# A helical minibinder on the strands of a DUF5655 domain-containing protein

Target, DUF5655 domain-containing protein: MVIADYFKSIENLLSNSKLIADKTIDFKEFSRDEGMVTGRLLFFGGFTLNFMEYILIEQQRPKYRFNLSDSKAKLIFRYDNASHHKEIPTFPHHKHLGTQVKPSEEVGLEEVISEIEIMILTESNRQC

Starting minibinder, 63 residues: DEKIELYKSIYKFAIKNGYYKLASALEYGLKNYEKAIKDPNFSEEDKDFFFDLMEELVKYNLQ

Folding the sequences together gives this model.
Amino acid sequence: MVIADYFKSIENLLSNSKLIADKTIDFKEFSRDEGMVTGRLLFFGGFTLNFMEYILIEQQRPKYRFNLSDSKAKLIFRYDNASHHKEIPTFPHHKHLGTQVKPSEEVGLEEVISEIEIMILTESNRQC
Amino acid sequence: DEKIELYKSIYKFAIKNGYYKLASALEYGLKNYEKAIKDPNFSEEDKDFFFDLMEELVKYNLQ
Repeated sequence: MVIADYFKSIENLLSNSKLIADKTIDFKEFSRDEGMVTGRLLFFGGFTLNFMEYILIEQQRPKYRFNLSDSKAKLIFRYDNASHHKEIPTFPHHKHLGTQVKPSEEVGLEEVISEIEIMILTESNRQC
Repeated sequence: DEKIELYKSIYKFAIKNGYYKLASALEYGLKNYEKAIKDPNFSEEDKDFFFDLMEELVKYNLQ
């Protein structure tokens, strides 16, 4: 697999989502096996995901960040693997929820989108 | 803290000395940092992430 195959898989993932209202995606190829994806996804309900992934195809993804905000621009959660929460068992992978830092396995864009869509659908059902 | 100026200096070094893969990677990382700092939710966590990213870009693109 090369980085272009990964980028195409991201495009397919986003085109299959029914709850994404708007998207801005930037793909940068550094080499055949290395690149970055940055993006902003607006979901129905006013939720915005800002994300970045740095990918080495034959290695673990070195860096990623997924920030979800509500319609008031308040941060709901963050997933990232920045190297400054060494105390958690899943270091460097962690989740920010409110003011808490929690253990988290490595996550990808598909898992994060699924989590967001479940949250939106759950919130919609409660209001009905 | 002026770590961003360090990476700008490394970018200029890369251009001057023919490390064009490194220069391209750092240019993209710096461009994304400049966009990110305009976000009102930009935090110390975000700053740490971008400096980790720049470090990794240097590590894997030294050519």

The site was a surface of target strands and adjoining loops. Phe30, Met36, Met52 and Tyr54 formed a nonpolar patch, with Arg65, Arg78 and several histidines toward one end and Glu34 and Leu56 toward the other. The binder covered it with helix 2, helix 3 and the loop between them. All structures and binding effects described here were computed, and none was measured.

Each candidate was made from the best design so far, called the template, and compared with it. Replacements were always in the binder, and the contact partners named are target residues.

## Helix 3 and the preceding loop

The first candidate combined N41L and E56Y. Binder Asn41, in the loop, had hydrogen-bonded to the backbone of target Ala73, while Glu56 in helix 3 lay against Tyr54 and Lys63. Predicted binding was essentially unchanged, so the template stayed. Leu41 rested on Ala73, and Tyr56 added Pro62 to the old partners. Two hydrogen bonds elsewhere disappeared, perhaps offsetting the extra packing.

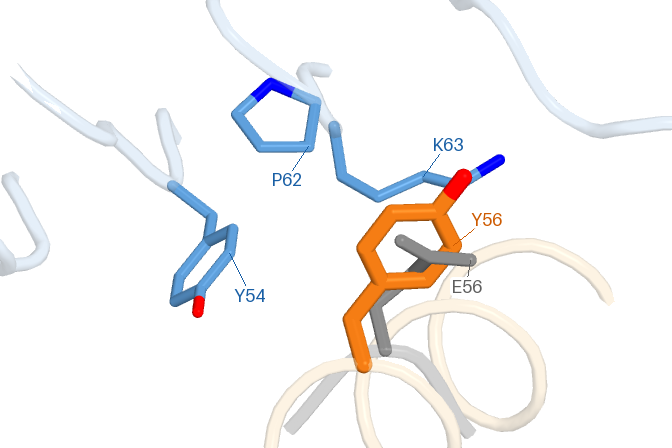
E56Y beside target Tyr54, Pro62 and Lys63, with the old side chain gray, the new one orange and target residues blue. Dashes in these pictures mark polar contacts in a single prediction; only those that persist from model to model count as bonds in the text.

Next came E45D and F50Q, both in helix 3. Binder Glu45 had hydrogen-bonded to target His84, His85 and His96, close to the like charge of Asp80, and Phe50 had touched Met52. Predicted affinity fell. Asp45 formed a salt bridge with Arg78, but Gln50 found no lasting partner, and helix 2 lost contacts with Phe30, Thr38 and Met52. Removing a nonpolar ring from the patch may have cost more than the salt bridge supplied.

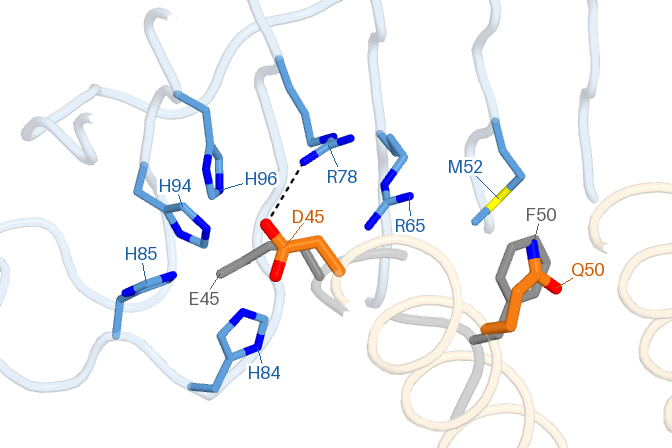
E45D and F50Q with target Met52, Arg65, Arg78 and nearby histidines.

L57M and Y60W changed the far end of helix 3, where binder Leu57 had met target Phe30 and Tyr54, and Tyr60 had met Leu56. Predicted binding improved, and this candidate became the template. Met57 kept the Tyr54 contact, while Trp60 spread across target Glu34, Leu56 and Ile57. The broader ring plausibly covered more of this edge, although the two replacements were not separated. Binder Lys21 also traded its salt bridge with Glu34 for contact with Ser31.

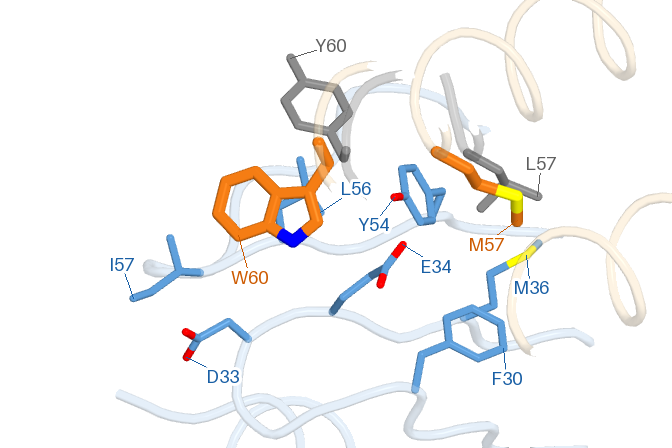
L57M and Y60W near target Phe30, Glu34, Tyr54, Leu56 and Ile57.

## Helix 2 and the Glu34 edge

In helix 2, S24A replaced a serine that only grazed target Lys28 and Phe30, and N32L an asparagine lying on Met52. There was no clear change in predicted affinity, and neither was kept. Ala24 remained marginal, while Leu32 reached Met36, Thr38 and Met52. Binder Tyr28 and Trp60 each lost a partner, which may have cancelled the gain.

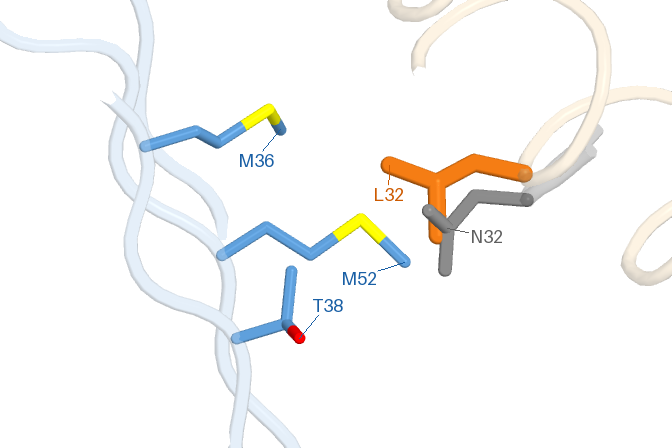
N32L with target Met36, Thr38 and Met52.

Another candidate carried S24E, W60Y and N61H. Binder Ser24 had been peripheral, Trp60 had covered target Glu34, Leu56 and Ile57, and Asn61 had hydrogen-bonded to Glu34. The predicted effect was neutral, leaving the template in place. Glu24 made a salt bridge with target Lys28, and His61 both bonded to and leaned on Glu34, but Tyr60 did not reach Ile57. Small gains and losses probably balanced.

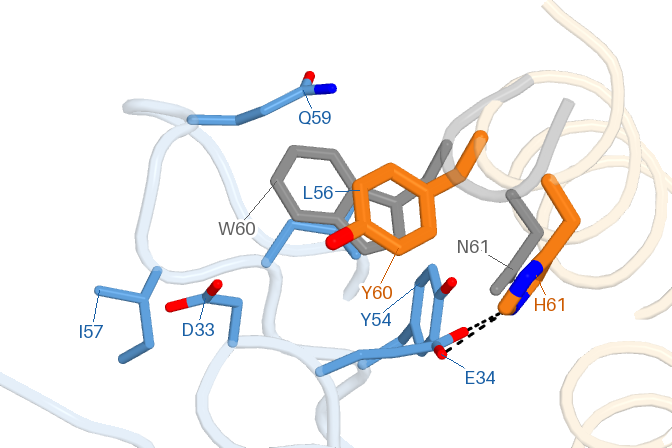
W60Y and N61H near target Glu34, Leu56 and Ile57.

## From the histidines to Tyr54

E45N, L53Y and W60N spanned helix 3. Binder Glu45 had sat among the target histidines, Leu53 on Met36 and Tyr54, and Trp60 at the Leu56 edge. Predicted binding was much weaker. No reliable arrangement of the complex emerged, so new contacts could not be assigned. Crowding at position 53 and loss of the ring at 60 were both possible causes.

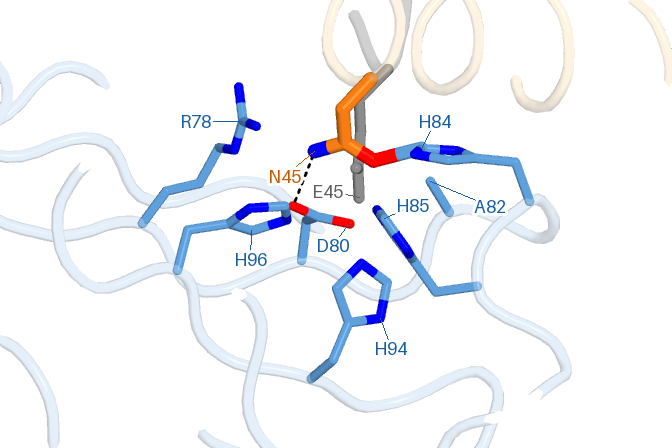
E45N with target Arg78, Asp80, His84 and His96.

F49Y and E56I followed. Binder Phe49 had lain across target Met52, Lys63, Tyr64 and Arg65, and Glu56 against Tyr54, Pro62 and Lys63. This pair reduced predicted binding. Both new side chains kept the same partners, so their contacts did not explain the decline, although binder Phe50 lost Arg65 and Trp60 lost target Ile57.

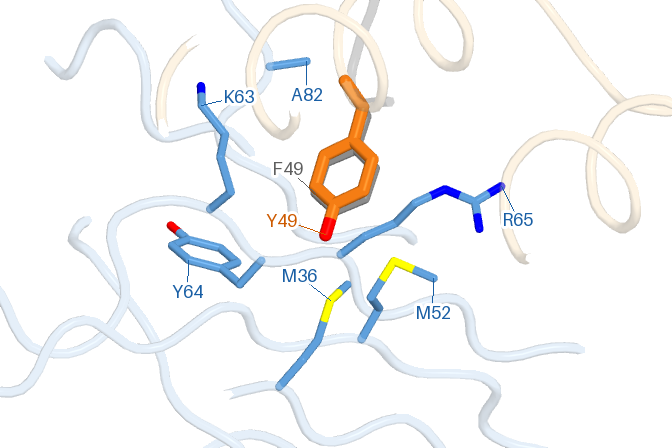
F49Y against target Met52, Lys63, Tyr64 and Arg65.

E45D was then paired with L53D, shortening the acid beside the target histidines and replacing the leucine on Met36 and Tyr54. Predicted affinity fell sharply, and the binder's placement became uncertain. Asp53 was the likelier cause, since burying a carboxylate against nonpolar side chains is costly and E45D had previously been compatible with a defined complex.

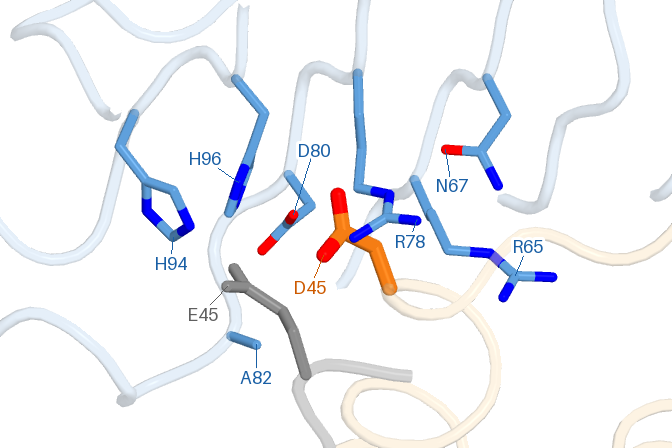
E45D laid onto the template's pose, near target Arg65, Arg78, Asp80 and His96.

One candidate joined K21I and S24A in helix 2 with E45D. Binder Lys21 had touched target Ser31, Ser24 had brushed Lys28 and Phe30, and Glu45 had bonded to histidines while lying close to Asp80. Predicted binding was stronger, and all three passed into the template. Ile21 contacted Phe30 as well as Ser31, while Ala24 still contributed little contact. Asp45 bonded to His96 and no longer crowded Asp80. Added nonpolar packing and reduced repulsion were both plausible, but neither was isolated.

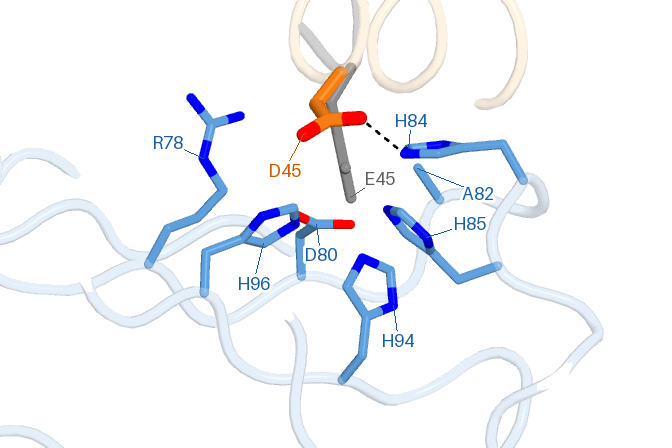
E45D with target Asp80, His84, His85 and His96.

D48T and L53W altered two neighbouring turns of helix 3. Binder Asp48 had hydrogen-bonded to target His84, and Leu53 had filled the space over Met36 and Tyr54. The predicted effect was strongly negative, with no dependable binding geometry. Tryptophan may have been too large for that space, and threonine, a poorer helix former, may have added to the cost.

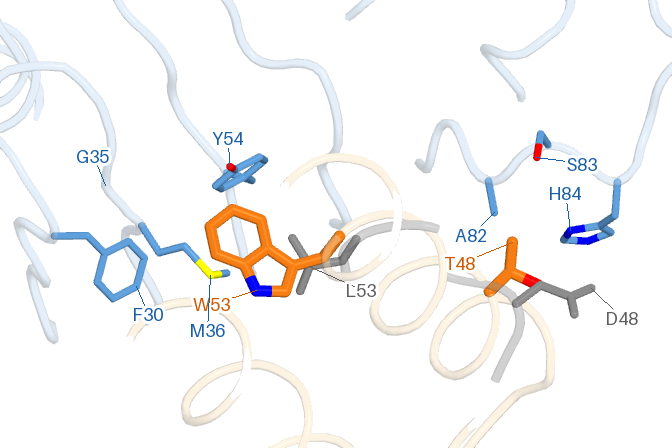
L53W and D48T laid onto the template's pose, near target Met36, Tyr54 and His84.

L53N, E56F and N61L were tried together. The original binder residues had contacted, respectively, target Met36 and Tyr54; Tyr54, Pro62 and Lys63; and Glu34. Predicted binding dropped steeply, and the complex was poorly defined. Asparagine would put a polar group on the nonpolar patch, while leucine could not hydrogen-bond to Glu34. Large and small substitutes for Leu53 had now fared alike, suggesting a need for both its shape and its nonpolar character.

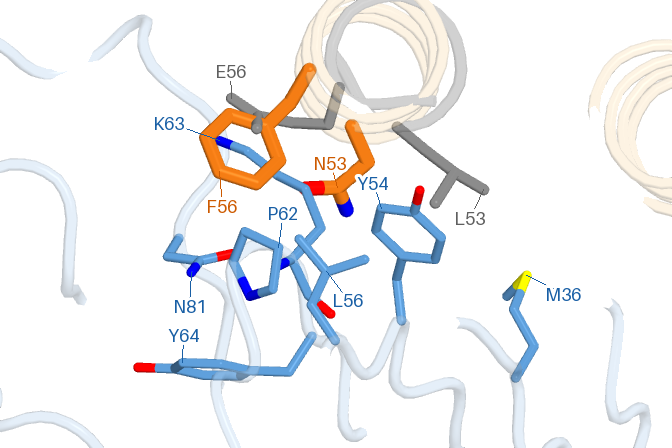
L53N and E56F laid onto the template's pose, near target Met36, Tyr54 and Lys63.

## Around Phe30 and Met52

I21A, Y28K and D45G replaced binder Ile21 on target Phe30 and Ser31, Asp45 on His96, and Tyr28. That tyrosine had hydrogen-bonded to Asp26 and Thr38 while its ring lay among Lys28, Phe30 and Met36. Predicted affinity was far lower, and no position could be trusted for the binder. Lysine probably could not reproduce the tyrosine's dual role, and the other replacements stripped away further contact surface.

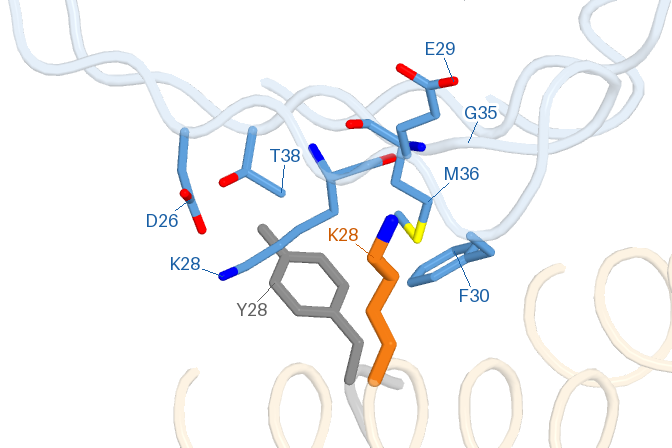
Y28K laid onto the template's pose, among target Asp26, Lys28, Phe30, Met36 and Thr38.

The next set was N32I, D48T and F50K. Binder Asn32 and Phe50 had both touched target Met52, and Asp48 had bonded to His84. These greatly weakened predicted binding, leaving the docking unresolved. A charge in place of Phe50 seemed ill suited to the methionine, consistent with the earlier glutamine, though D48T was again present.

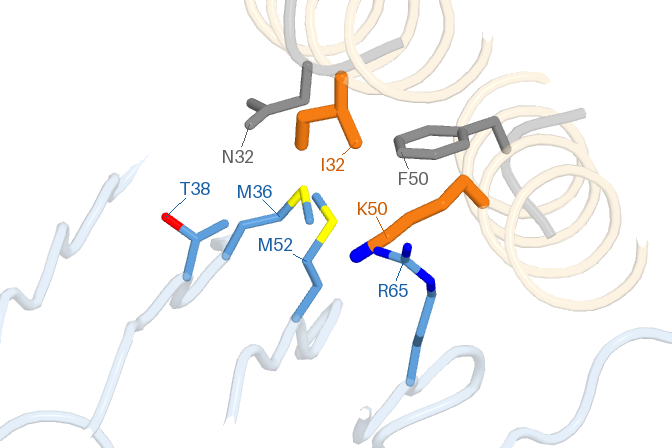
F50K and N32I laid onto the template's pose, near target Met36, Thr38, Met52 and Arg65.

Y28H, F49I and E56K changed the binder tyrosine bonded to target Asp26 and Thr38, the phenylalanine spanning Met52 to Arg65, and the glutamate beside Lys63. Predicted binding was greatly reduced, without a credible model of the complex. Two broad rings had given way to smaller groups, and Lys56 might have repelled target Lys63. Any of these could have mattered.

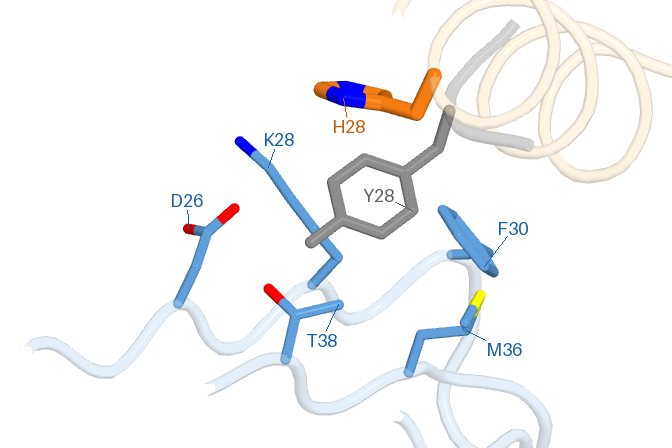
Y28H laid onto the template's pose, with target Asp26, Lys28, Phe30, Met36 and Thr38.

I21L, N32K and D46E affected binder Ile21 on target Phe30 and Ser31, Asn32 on Met52, and Asp46, which had formed salt bridges with Arg65 and Arg78. A large fall in predicted affinity followed, and the binding mode was uncertain. Glutamate kept the charge but may have overshot the arginines. Alternatively, Lys32 may have been unwelcome beside the methionine.

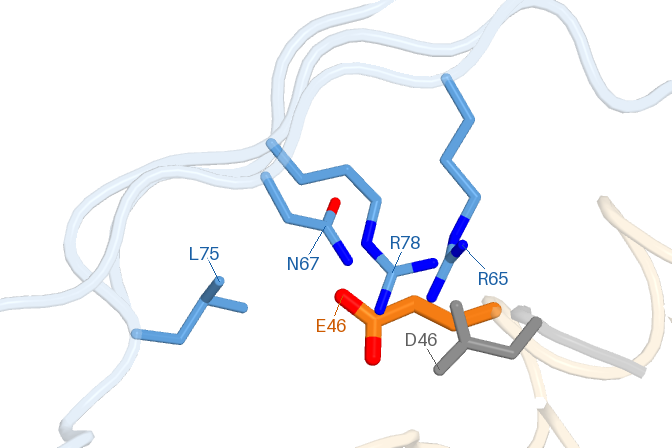
D46E laid onto the template's pose, near target Arg65, Asn67 and Arg78.

A25L enlarged a binder alanine resting on target Phe30, while E56D shortened the glutamate against Tyr54, Pro62 and Lys63. The predicted effect was heavily negative. The binder shifted, with Leu25 meeting Met36 and Tyr54, and Asp56 retaining only Lys63, now through a salt bridge. Binder Tyr28 lost its hydrogen bond to Asp26. The bulkier leucine likely pushed helix 2 out of its close fit.

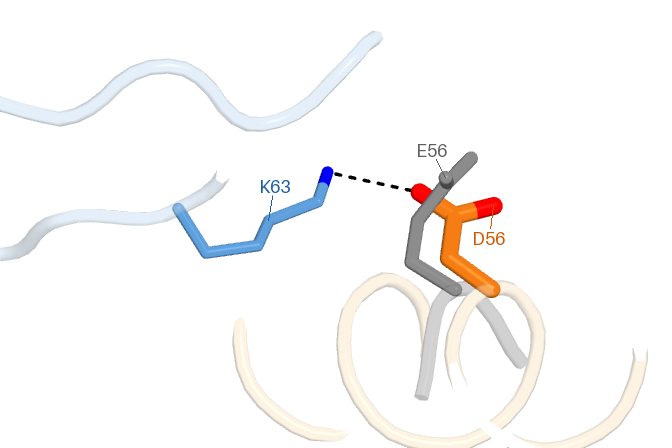
E56D beside target Lys63, with the old binder laid onto the new pose.

## The ends of helix 3 and the Met36 surface

D45S and W60H replaced binder Asp45, bonded to target His96, and Trp60, on the Leu56 edge. Predicted binding weakened. Ser45 hydrogen-bonded to Arg78 instead, and His60 touched only Leu56. The smaller ring's narrower coverage fitted the earlier variants at position 60, but losing the charge at 45 could also have contributed.

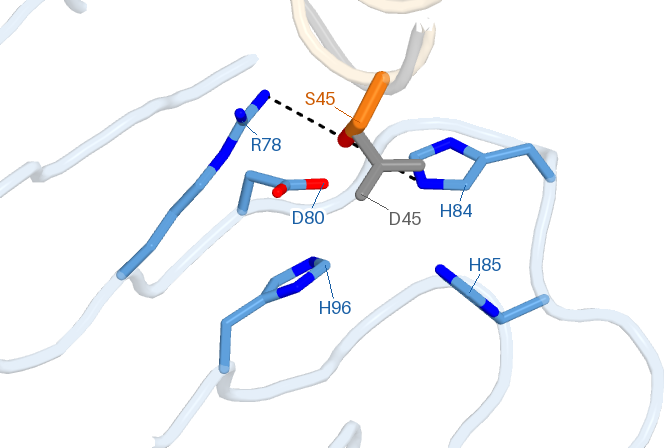
D45S with target Arg78, Asp80 and His96.

G29V was combined with N61H. Binder Gly29 in helix 2 had made no consistent target contact, and Asn61 had hydrogen-bonded to Glu34. Predicted affinity rose, making this the template. Val29 only skimmed Met36, while His61 kept the hydrogen bond and added packing against Glu34. Binder Asp52, Leu53 and Trp60 picked up Ala82, Lys63 and Gln59, respectively, as a few other contacts lapsed. Replacing a flexible glycine may have steadied the helix. N61H had earlier appeared in a neutral candidate, so its share remained uncertain.

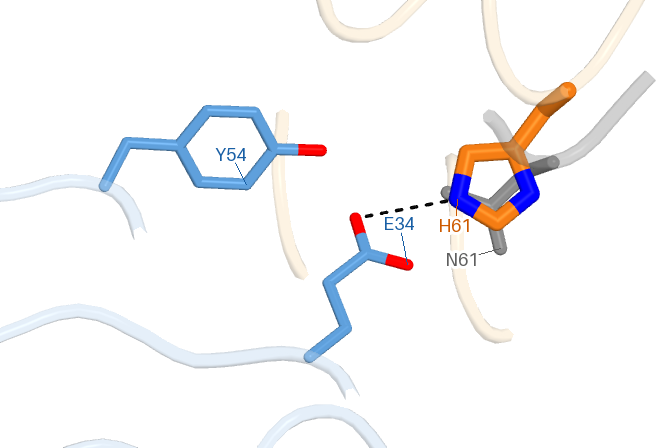
N61H beside target Glu34 and Tyr54.

D45S, D48T and H61Y changed three polar contacts. In this template, binder Asp45 had formed a salt bridge with target Arg78, Asp48 had met His84, and His61 had bonded to Glu34. Predicted binding was far weaker, and none was retained. Ser45 bonded to Asp80, Thr48 touched Ala82 and His84 without a hydrogen bond, and Tyr61 had no stable partner. Binder Asp52 also lost its salt bridge with Lys63. Loosening both ends of the helix probably explained the decline.

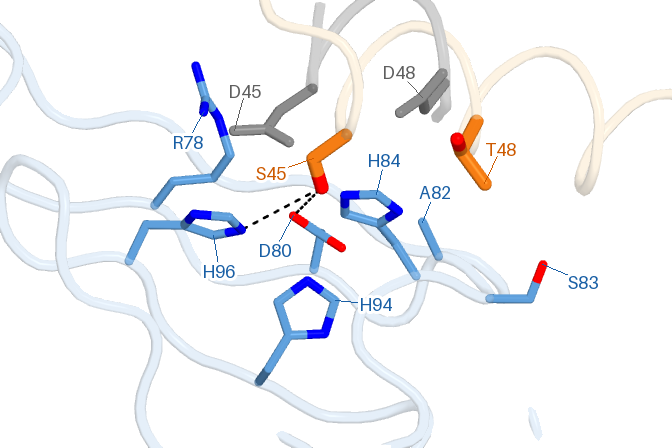
D45S and D48T near target Arg78, Asp80, Ala82 and His84.

## The interface as a whole

The best design carried K21I, S24A, G29V, E45D, L57M, Y60W and N61H. Its predicted binding was much stronger than that of the starting design, and its interface was modelled with confidence.

Final minibinder: DEKIELYKSIYKFAIKNGYYILAAALEYVLKNYEKAIKDPNFSEDDKDFFFDLMEEMVKWHLQ

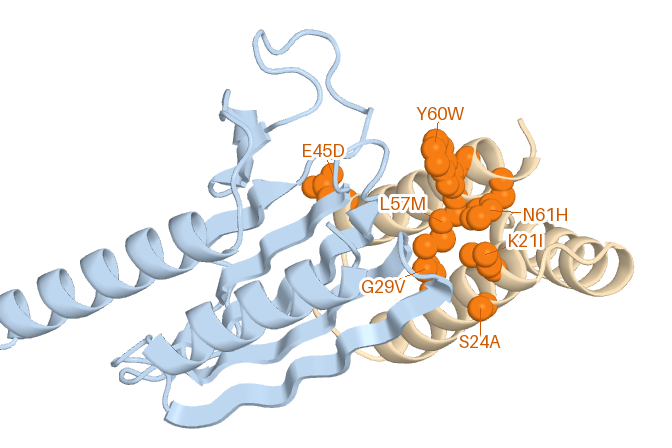
The final complex, with the target pale blue, the binder pale orange and side chains differing from the start as orange spheres.

The predictions favored a closely fitted nonpolar centre, with binder Leu53 and Met57 over target Met36 and Tyr54, and Phe49 and Phe50 around Met52. On helix 2, they favored isoleucine at 21 and a small alanine at 25 against Phe30, valine at 29, and tyrosine at 28 to combine ring packing with hydrogen bonds to Asp26 and Thr38.

Around that centre, they favored aspartates at binder positions 45, 46, 48 and 52, facing target Arg78, Arg65, His84 and Lys63. At the other end, a large aromatic at 60 suited Leu56, and a hydrogen-bonding histidine or asparagine at 61 suited Glu34. Binder position 24 was tolerant, and 56 accepted glutamate or tyrosine.

Because replacements always came in groups, the cautions are inferences. The predictions argued against polar or bulkier residues at 53, polar ones at 50, extra bulk at 25, threonine at 48, and giving up the large rings at 28, 49 and 60.